# Antibody mutations at the surface of a DUF1878 protein

The target is a DUF1878 domain-containing protein from an unclassified Exiguobacterium.

Target sequence: MQKELELLKYQITLLKQMVNIDEMPFNDFLIDHDISKEQHKWIIDVMKILNYRFSYVKDSTDDYYNSVTDQFLEDYQFTGIDFNQFFEIKLPTFKEFDAVISKNLPADMENLYILTVMKNQKMFKELCTHLIDDSKN

Starting Fv, with heavy (HC) and light (LC) chains each numbered sequentially: VH: EVKLLESGGGLVQPGGSQKLSCAASGFTIYKYAMSWVRQAPGKGLEWIGEINSRSGKTNYTPSLKDKFIISRDNAKNTLYLQMSKVRSEDTALYYCARLSWSENQYWGQGTTLTVSS VL: DIVMTQAAFSNPVTLGTSASISCRSSKSLQELDVAGDLYWYLQKPGQSPQLLIYQLYFRASGVPDRFSSSGSGTDFTLRISRVEAEDVGVYYCAQRYRALFTFGGGTKLEIK

Predicted starting complex, target first:
């Protein structure tokens, strides 16, 4: 078990040398912090909800939003978290992001760094910029 | 077990009207957005539109707007596709689908509409 | 409106080798801040479409690990390692943007 883990870590290091990691800082973050498939999906799903809210503040349309939030609840009801305020269509804050996303991530995760690496990989770029700026207040 | 069963296809004359049905079992249809997708013989998939889960609002592929009406009967747990003034290019296999945000997607086997004179 | 473009045929592949199927969106997913709403489907002859990949990154349950998806912006690729005879069919990409869902034209996988 320990020898197999050390071999896999070495093989991952070799694979990282074969690719351009500087173009993929979010993927590099996922690898370096041992983020599971379920935690990866959690990060993406949280950001998608916040991005709908961020993008639709002025439009206030939710023609399919309820389908998305119902699916989010089906996937994450096991956590016991109350998501009612999280689904409200209003401008997201960093404090809200930090509190929600930490529920299914490792304890010592620096969640501002997640926003930085996603932004640098051009994922949710405007949302990430907003939340990073909001974190300074 | 989730199951979608389409019906109401068959032979229709040009200019006629037709209503396709999709009976859903294993879930409550109004809790999910439900879609119709068609496939003409030898052609690709074409999304027609969907009905929103809670509001019941419909959205359609813009080029198909005004040709189709999607509706549902929540008591019968059934989705409908109403079409009018059918033409030969409407000959297709019509699928009912739950195209959710995640992997929990379901398709029926489809029902064939043939428009011939 | 979003248009998803696929070539009608893949380059023919030998069984056991790799295949790649490309999809291009008319609008960047990142420009719309709706990243990850890309899906891949396989339609085997005489069957309903089958979901392979959802949210750009994730294989659906029961889909073999020889299927993978990559891409960003406007360019996306489904990769099939060790192609098997049962992989024959038409592959569709699709994008959901708000209330609209758009399929690509489909790419037929050809075996030598």
């Amino acid at each position: 078990m320990q020898k197999e883990l050390e071999l896999l870590k070495y093989q991952i290091t070799l694979l990282k040398q074969m690719v351009n990691i500087d173009e993929m800082p979010f993927n590099d973050f996922l690898i370096d912090h041992d983020i599971s498939k379920e935690q990866h999906k959690w990060i993406i799903d949280v950001m998608k909800i916040l991005n709908y809210r961020f993008s639709y503040v002025k439009d206030s349309t939710d023609d399919y939003y309820n389908s998305v939030t119902d699916q989010f609840l089906e996937d994450y009801q096991f956590t016991g978290i109350d998501f009612n305020q999280f689904f409200e269509i209003k401008l997201p804050t960093f404090k809200e992001f930090d509190a929600v996303i930490s529920k299914n991530l490792p304890a010592d995760m620096e969640n501002l760094y997640i926003l930085t690496v996603m932004k640098n990989q051009k994922m949710f770029k405007e949302l990430c910029t907003h939340l990073i700026d909001d974190s300074k207040n | 077990e989730v199951k979608l069963l389409e019906s109401g296809g068959g032979l229709v004359q040009p200019g006629g009207s037709q209503k396709l049905s999709c009976a859903a079992s294993g879930f409550t249809i109004y809790k999910y957005a439900m879609s119709w997708v068609r496939q003409a013989p030898g052609k690709g998939l074409e999304w027609i539109g969907e009905i929103n889960s809670r509001s019941g609002k419909t959205n359609y592929t813009p080029s198909l707007k005004d040709k189709f009406i999607i509706s549902r009967d929540n008591a019968k747990n059934t989705l409908y596709l109403q079409m009018s003034k059918v033409r030969s290019e409407d000959t297709a296999l019509y699928y009912c689908a739950r195209l959710s945000w995640s992997e929990n997607q379901y398709w029926g086997q489809g029902t064939t509409l043939t428009v011939s004179s | 409106d979003i248009v998803m473009t696929q070539a009608a045929f893949s380059n023919p592949v030998t069984l056991g080798t790799s295949a790649s199927i490309s999809c291009r969106s008319s609008k960047s997913l990142q420009e719309l801040d709706v990243a990850g709403d890309l899906y891949w489907y396989l339609q085997k002859p005489g069957q309903s479409p089958q979901l392979l990949i959802y949210q750009l990154y994730f294989r659906a349950s029961g889909v073999p690990d020889r299927f993978s998806s990559s891409g960003s912006g406007t360019d996306f690729t489904l990769r099939i390692s060790r192609v098997e005879a049962e992989d024959v069919g038409v592959y569709y990409c699709a994008q959901r943007y708000r209330a609209l869902f758009t399929f690509g034209g489909g790419t037929k996988l050809e075996i030598k």

All structures and binding changes are computational predictions, unconfirmed by measurement.

## Round 1: HC p.Trp101Asp/LC p.Gln30Leu

HC Trp101, in CDR-H3, rests against target Lys48, Val68 and Gln71, while LC Gln30, in CDR-L1, hydrogen-bonds to the backbone of target Lys122. Computationally, the double mutant binds comparably to the starting design, which remains the parent for the next mutation.

HC Asp101 forms a salt bridge with target Lys48, and LC Leu30 leans on target Lys122. The new charge pair may offset the lost aromatic packing.

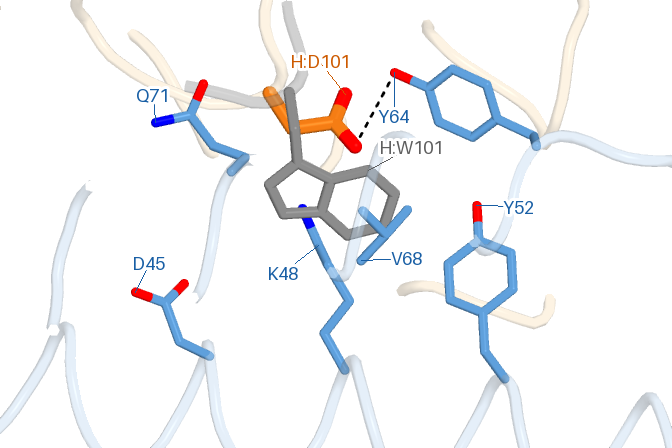
HC p.Trp101Asp, with the old side chain gray, the new one orange, and target residues including Lys48, Val68 and Gln71 blue. These views use one predicted model apiece and draw its polar contacts as dashes; the text counts only contacts that most of the models share.

## Round 2: LC p.Phe58Glu

LC Phe58, in CDR-L2, lies against target His40 and Lys41. The glutamate variant is predicted to bind more weakly than the parent and is dropped.

LC Glu58 pairs with target Lys37, but the binder shifts, and LC Tyr54 and Gln55 lose their respective contacts with target Lys41 and Asp45. A salt bridge apparently cannot replace the ring that seats this loop.

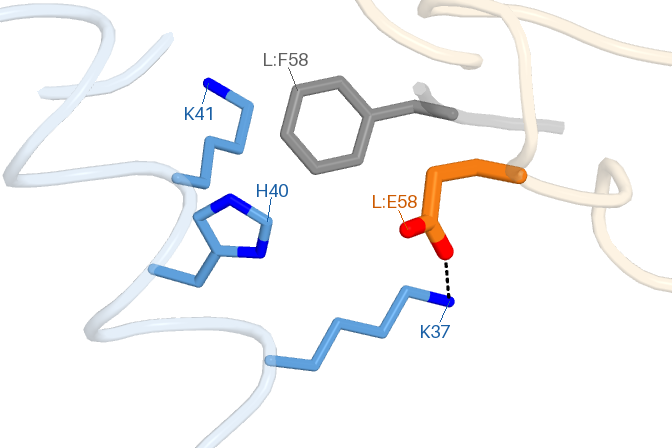
LC p.Phe58Glu beside target Lys37, His40 and Lys41.

## Round 3: LC p.Gln30Tyr

Tyrosine replaces LC Gln30, the hydrogen-bond partner of the target's Lys122 backbone. With this modification, predicted affinity holds steady, and the parent stays.

The ring covers target Lys122 and Met123, probably trading a polar contact for packing of similar worth.

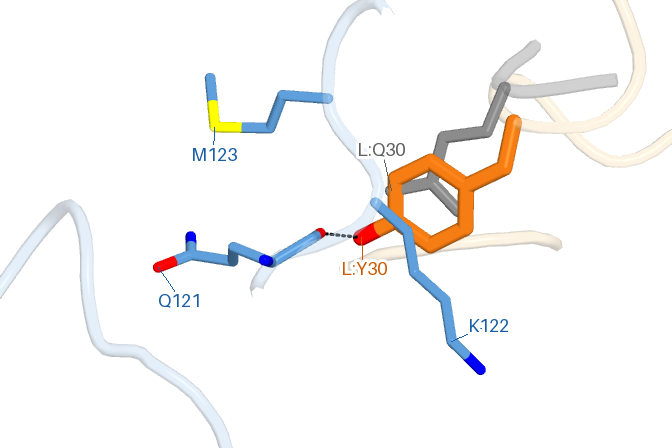
LC p.Gln30Tyr beside target Gln121, Lys122 and Met123.

## Round 4: HC p.Tyr32Gln

HC Tyr32, in CDR-H1, only grazes target Glu74. The binder with glutamine here is expected to bind more avidly than the parent and takes its place.

HC Gln32 hydrogen-bonds to target Glu74, and HC Ser53 and Ser100 gain contacts with target Ser67 and Gln71. The flexible amide seems to suit this polar helix face better than a bulky ring.

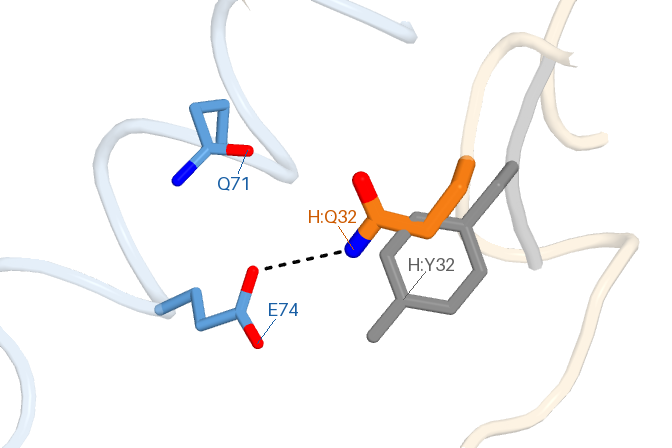
HC p.Tyr32Gln beside target Gln71 and Glu74.

## Round 5: LC p.Ala99Trp

LC Ala99, in CDR-L3, touches target Tyr64. If tryptophan is substituted, computed binding stays flat, so alanine is kept.

The indole also meets target Tyr64. Heavy-chain contacts rearrange, some forming while the bond from HC Gln32 to target Glu74 disappears, so gains and losses may cancel.

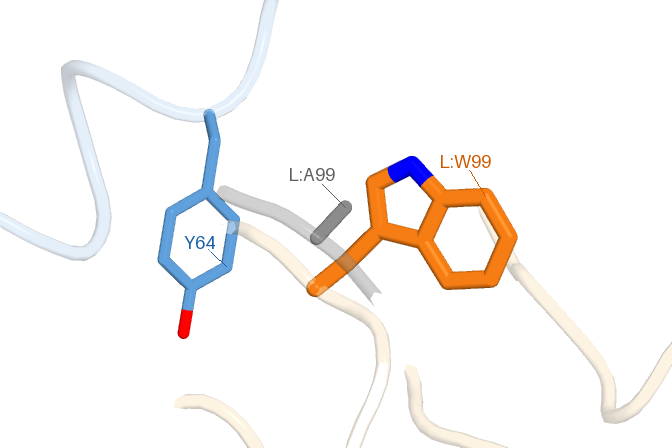
LC p.Ala99Trp beside target Tyr64.

## Round 6: HC p.Ser100Arg/LC p.Gln55Asp

HC Ser100, in CDR-H3, hydrogen-bonds to target Gln71, and LC Gln55, in CDR-L2, to target Asp45. Under these mutations, predicted affinity goes up, and both enter the parent.

HC Arg100 bonds to the backbone of target Gln71 and forms salt bridges with target Glu74 and Asp75. LC Asp55 pairs with target Lys48, though it sits near the like charge of target Asp45. Better charge matching is the likely benefit, but this round alone cannot divide the credit.

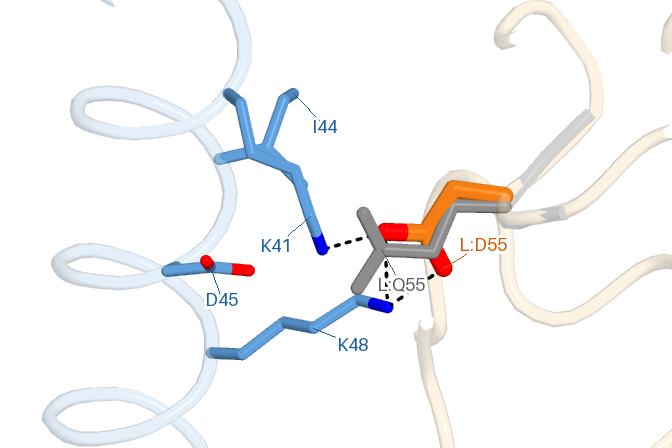
LC p.Gln55Asp beside target Lys41, Ile44, Asp45 and Lys48.

## Round 7: LC p.Asp37Leu/p.Arg96Tyr

LC Asp37, in CDR-L1, forms a salt bridge with target Lys48, while LC Arg96, in CDR-L3, lies against target Tyr64 and hydrogen-bonds to it. Computationally, the mutant compares unfavorably with the parent and is set aside.

LC Leu37 merely brushes target Ile44, and LC Tyr96 scarcely reaches target Tyr64. Losing either polar interaction could explain the decline.

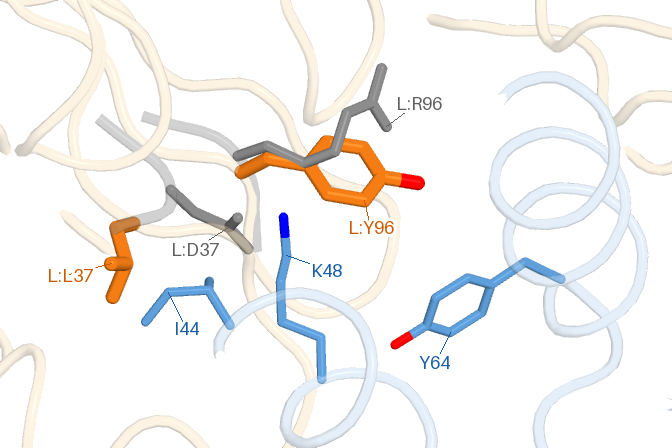
LC p.Asp37Leu/p.Arg96Tyr beside target Ile44, Lys48 and Tyr64.

## Round 8: LC p.Asp55Gln/p.Tyr57Phe

In CDR-L2, LC Asp55 pairs with target Lys48, and LC Tyr57 skims target Gln121. Variant and parent are predicted to bind about equally, so the parent stands.

LC Gln55 recovers its hydrogen bond to target Asp45, and LC Phe57 settles against target His40 and Met123. This suggests that HC Arg100 supplies most of the gain in round 6, unless the phenylalanine masks a loss.

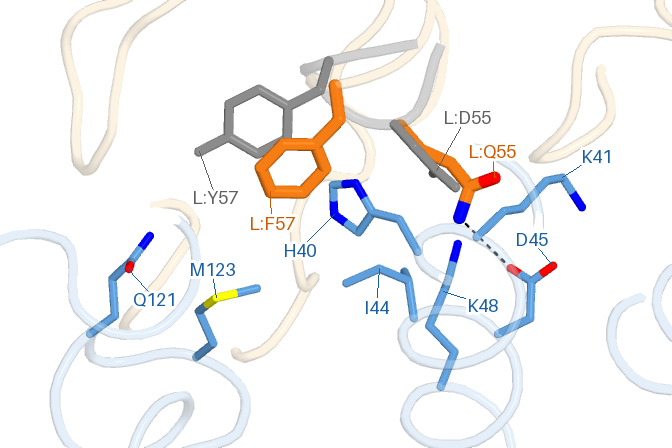
LC p.Asp55Gln/p.Tyr57Phe with target residues including His40, Asp45, Lys48 and Met123.

## Round 9: HC p.Trp101His/LC p.Phe58Leu

HC Trp101 now nestles among target Asp45, Lys48, Ile49, Val68, Gln71 and Phe72, while LC Phe58 covers target His40 and Lys41. With both modified, predicted affinity falls sharply, and the pair is discarded.

HC His101 retains only target Gln71, and LC Leu58 only target His40. The smaller side chains probably leave both surfaces underfilled, though their shares of the loss are unknown.

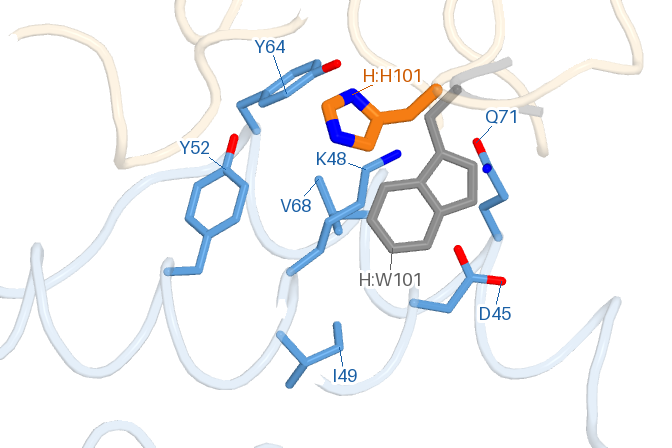
HC p.Trp101His with target residues including Lys48, Ile49, Val68 and Gln71.

## Round 10: HC p.Trp101Arg/LC p.Ala99Val

HC Trp101 spans the target helices bearing Lys48 and Val68, and LC Ala99 touches target Tyr64. The mutant is expected to bind less avidly than the parent, which is retained.

HC Arg101 hydrogen-bonds to target Tyr52 and lies along target Tyr64 and Val68, while LC Val99 keeps alanine's contact. HC Asn52 and Ser53 lose their bonds to target Ser67. Arginine may fill the space less well than a broad indole, although the valine could contribute.

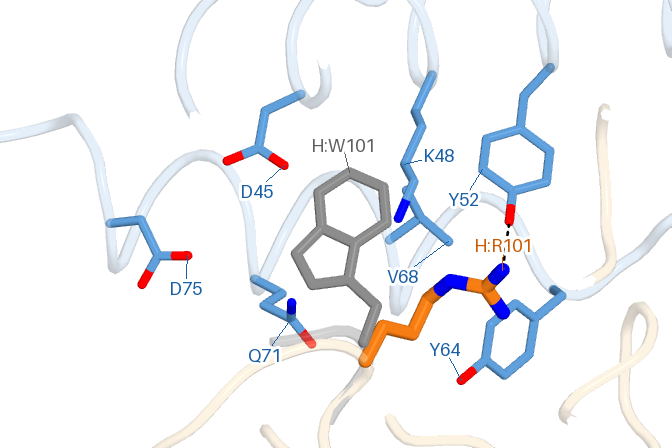
HC p.Trp101Arg with target residues including Lys48, Tyr52, Tyr64 and Val68.

## Round 11: LC p.Arg59Met/p.Arg98Gly

LC Arg59, in CDR-L2, bonds through its backbone to target Lys37. LC Arg98, in CDR-L3, touches target Tyr52 and pairs with target Asp62. If both are replaced, modelled binding stays flat, and the parent is unchanged.

LC Met59 preserves the backbone bond, whereas LC Gly98 makes little contact. The lost salt bridge appears to be worth little, as is common where water competes for the charges.

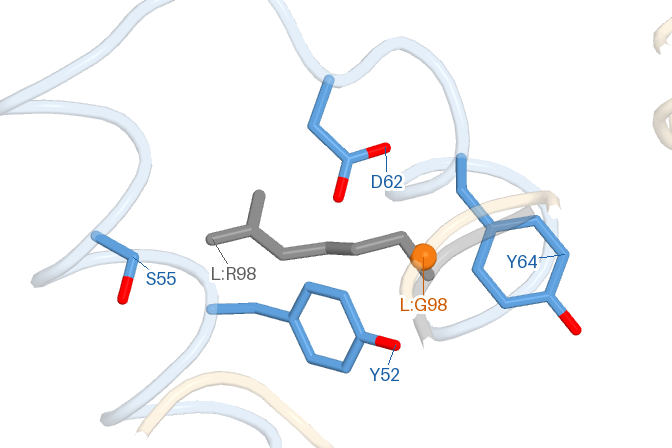
LC p.Arg98Gly beside target Tyr52, Ser55, Asp62 and Tyr64.

## Round 12: LC p.Gln30Glu

In this parent, LC Gln30 has only glancing contact with target Gln121 and Lys122. Under the change to glutamate, predicted affinity holds steady, and glutamine stays.

LC Glu30 rests on target Lys122 without forming a salt bridge. Together with the leucine and tyrosine variants, this points to a tolerant position.

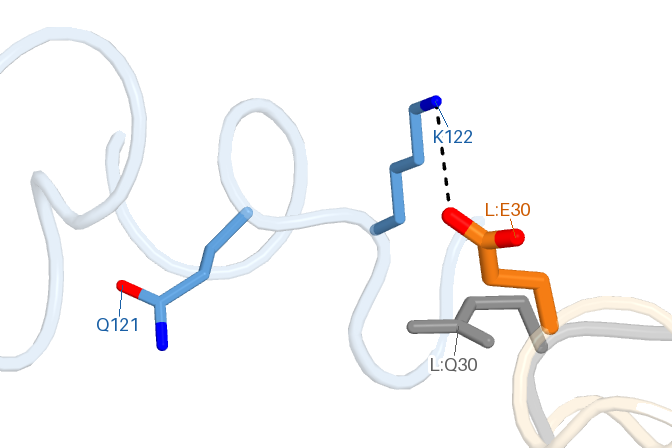
LC p.Gln30Glu beside target Gln121 and Lys122.

## Round 13: HC p.Ala33Pro

HC Ala33, in CDR-H1, hardly reaches target Tyr64 and Ser67. Computationally, the proline variant compares favorably with the parent and succeeds it.

HC Pro33 presses against target Gln71, and the distant LC Asp33 gains a bond to the backbone of target Glu126, although some other contacts lapse. Proline may help both by adding packing and by restraining the loop.

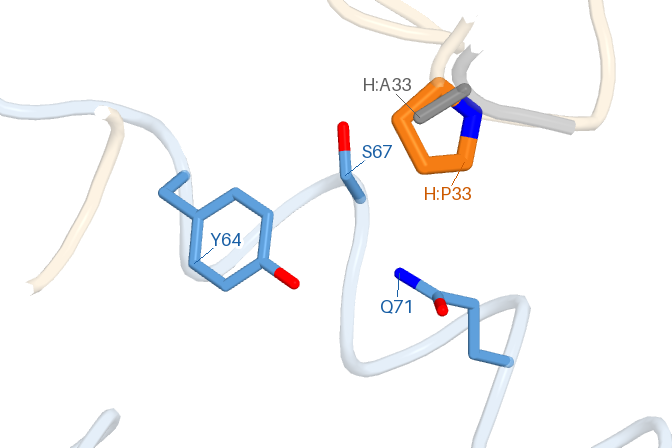
HC p.Ala33Pro beside target Tyr64, Ser67 and Gln71.

## Round 14: HC p.Arg100Asn

HC Arg100 holds target Glu74 and Asp75 in salt bridges. The asparagine variant is predicted to bind more weakly than the parent and is not kept.

HC Asn100 bonds to target Gln71 but engages neither acid, and HC Trp101 and Ser102 lose their bonds to target Asp75. This single change supports the idea that the acidic patch favors a long, positive side chain.

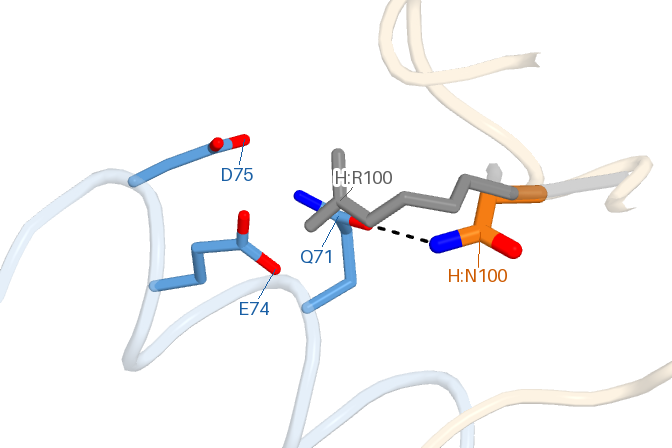
HC p.Arg100Asn beside target Gln71, Glu74 and Asp75.

## Round 15: HC p.Asn52Trp

HC Asn52, in CDR-H2, hydrogen-bonds to target Ser67 and the backbone of target Asp63. With tryptophan in its place, computed affinity is about the same, and the parent remains.

The indole lies over target Asp63 and Tyr64, and HC Lys57 gains a salt bridge, but hydrogen bonds from HC Ser53 and Ser55 vanish. The new contacts seem only to repay the disrupted polar network.

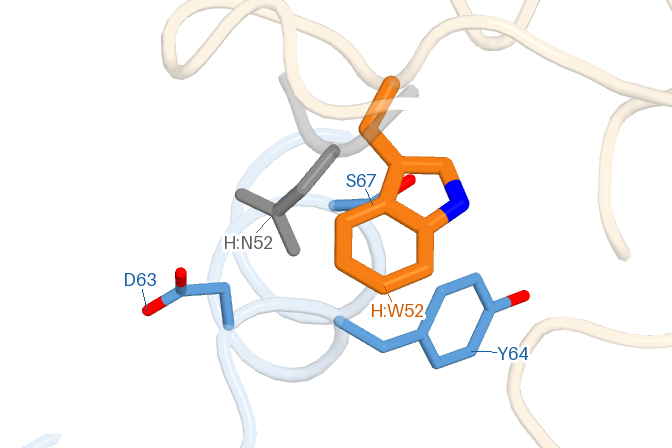
HC p.Asn52Trp beside target Asp63, Tyr64 and Ser67.

## Round 16: HC p.Trp101Thr/LC p.Arg96Val

HC Trp101 packs between the target helices and hydrogen-bonds to target Asp75, while LC Arg96 grips target Tyr64. The mutant is expected to bind far less avidly than the parent and is rejected.

HC Thr101 keeps only a backbone bond to target Gln71, LC Val96 has no lasting contact, and CDR-H2 loses hydrogen bonds. Both short, branched side chains probably fall short of the surfaces their predecessors cover.

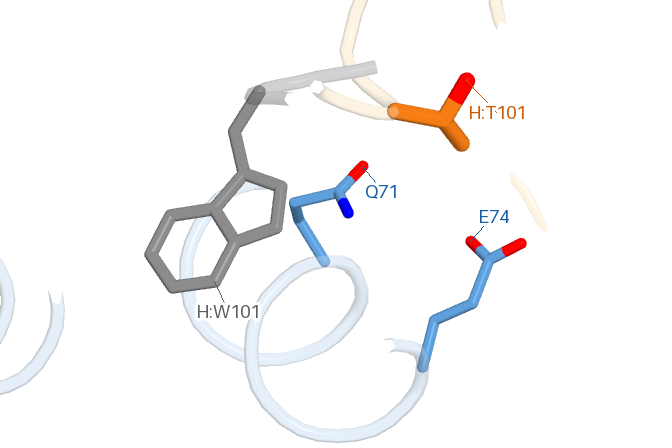
HC p.Trp101Thr near target Gln71 and Glu74, with the old binder superimposed on the new pose.

## The design carrying HC p.Tyr32Gln/p.Ala33Pro/p.Ser100Arg/LC p.Gln55Asp

The best design is the parent established in round 13. It is predicted to bind far better than the starting Fv, with a confidently modelled interface.

Final sequence: VH: EVKLLESGGGLVQPGGSQKLSCAASGFTIYKQPMSWVRQAPGKGLEWIGEINSRSGKTNYTPSLKDKFIISRDNAKNTLYLQMSKVRSEDTALYYCARLRWSENQYWGQGTTLTVSS VL: DIVMTQAAFSNPVTLGTSASISCRSSKSLQELDVAGDLYWYLQKPGQSPQLLIYDLYFRASGVPDRFSSSGSGTDFTLRISRVEAEDVGVYYCAQRYRALFTFGGGTKLEIK

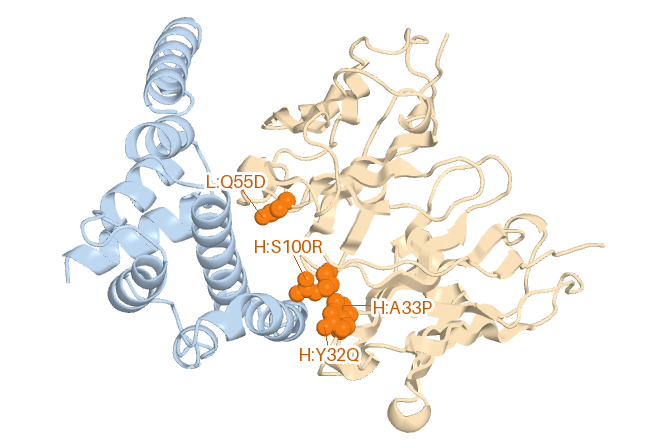
The final complex, with the target pale blue, the binder pale orange and the mutated side chains as orange spheres.

## What the target asks of a binder

Along the target helix bearing Gln71, Glu74 and Asp75, the predictions favor a hydrogen-bonding amide at HC 32, proline at HC 33 and a long cation at HC 100. They also favor an aromatic ring at LC 58, against target His40 and Lys41.

Paired mutations suggest keeping tryptophan at HC 101 between the helices, an acid at LC 37 for target Lys48, and arginine at LC 96 for target Tyr64. The only replacement of HC Trp101 without a predicted cost is aspartate, which pairs with target Lys48 in the starting background, where the indole has less contact to lose.

LC 30 tolerates varied chemistry, and LC 55, 59, 98 and 99 appear to allow some change. Extra aromatic bulk at LC 30, LC 99 or HC 52 brings no predicted gain. The changes to avoid are trading the LC 58 ring for an acid, removing the HC 100 charge, and giving up the broad packing of HC Trp101 or the polar contacts of LC Asp37 and Arg96 without compensation.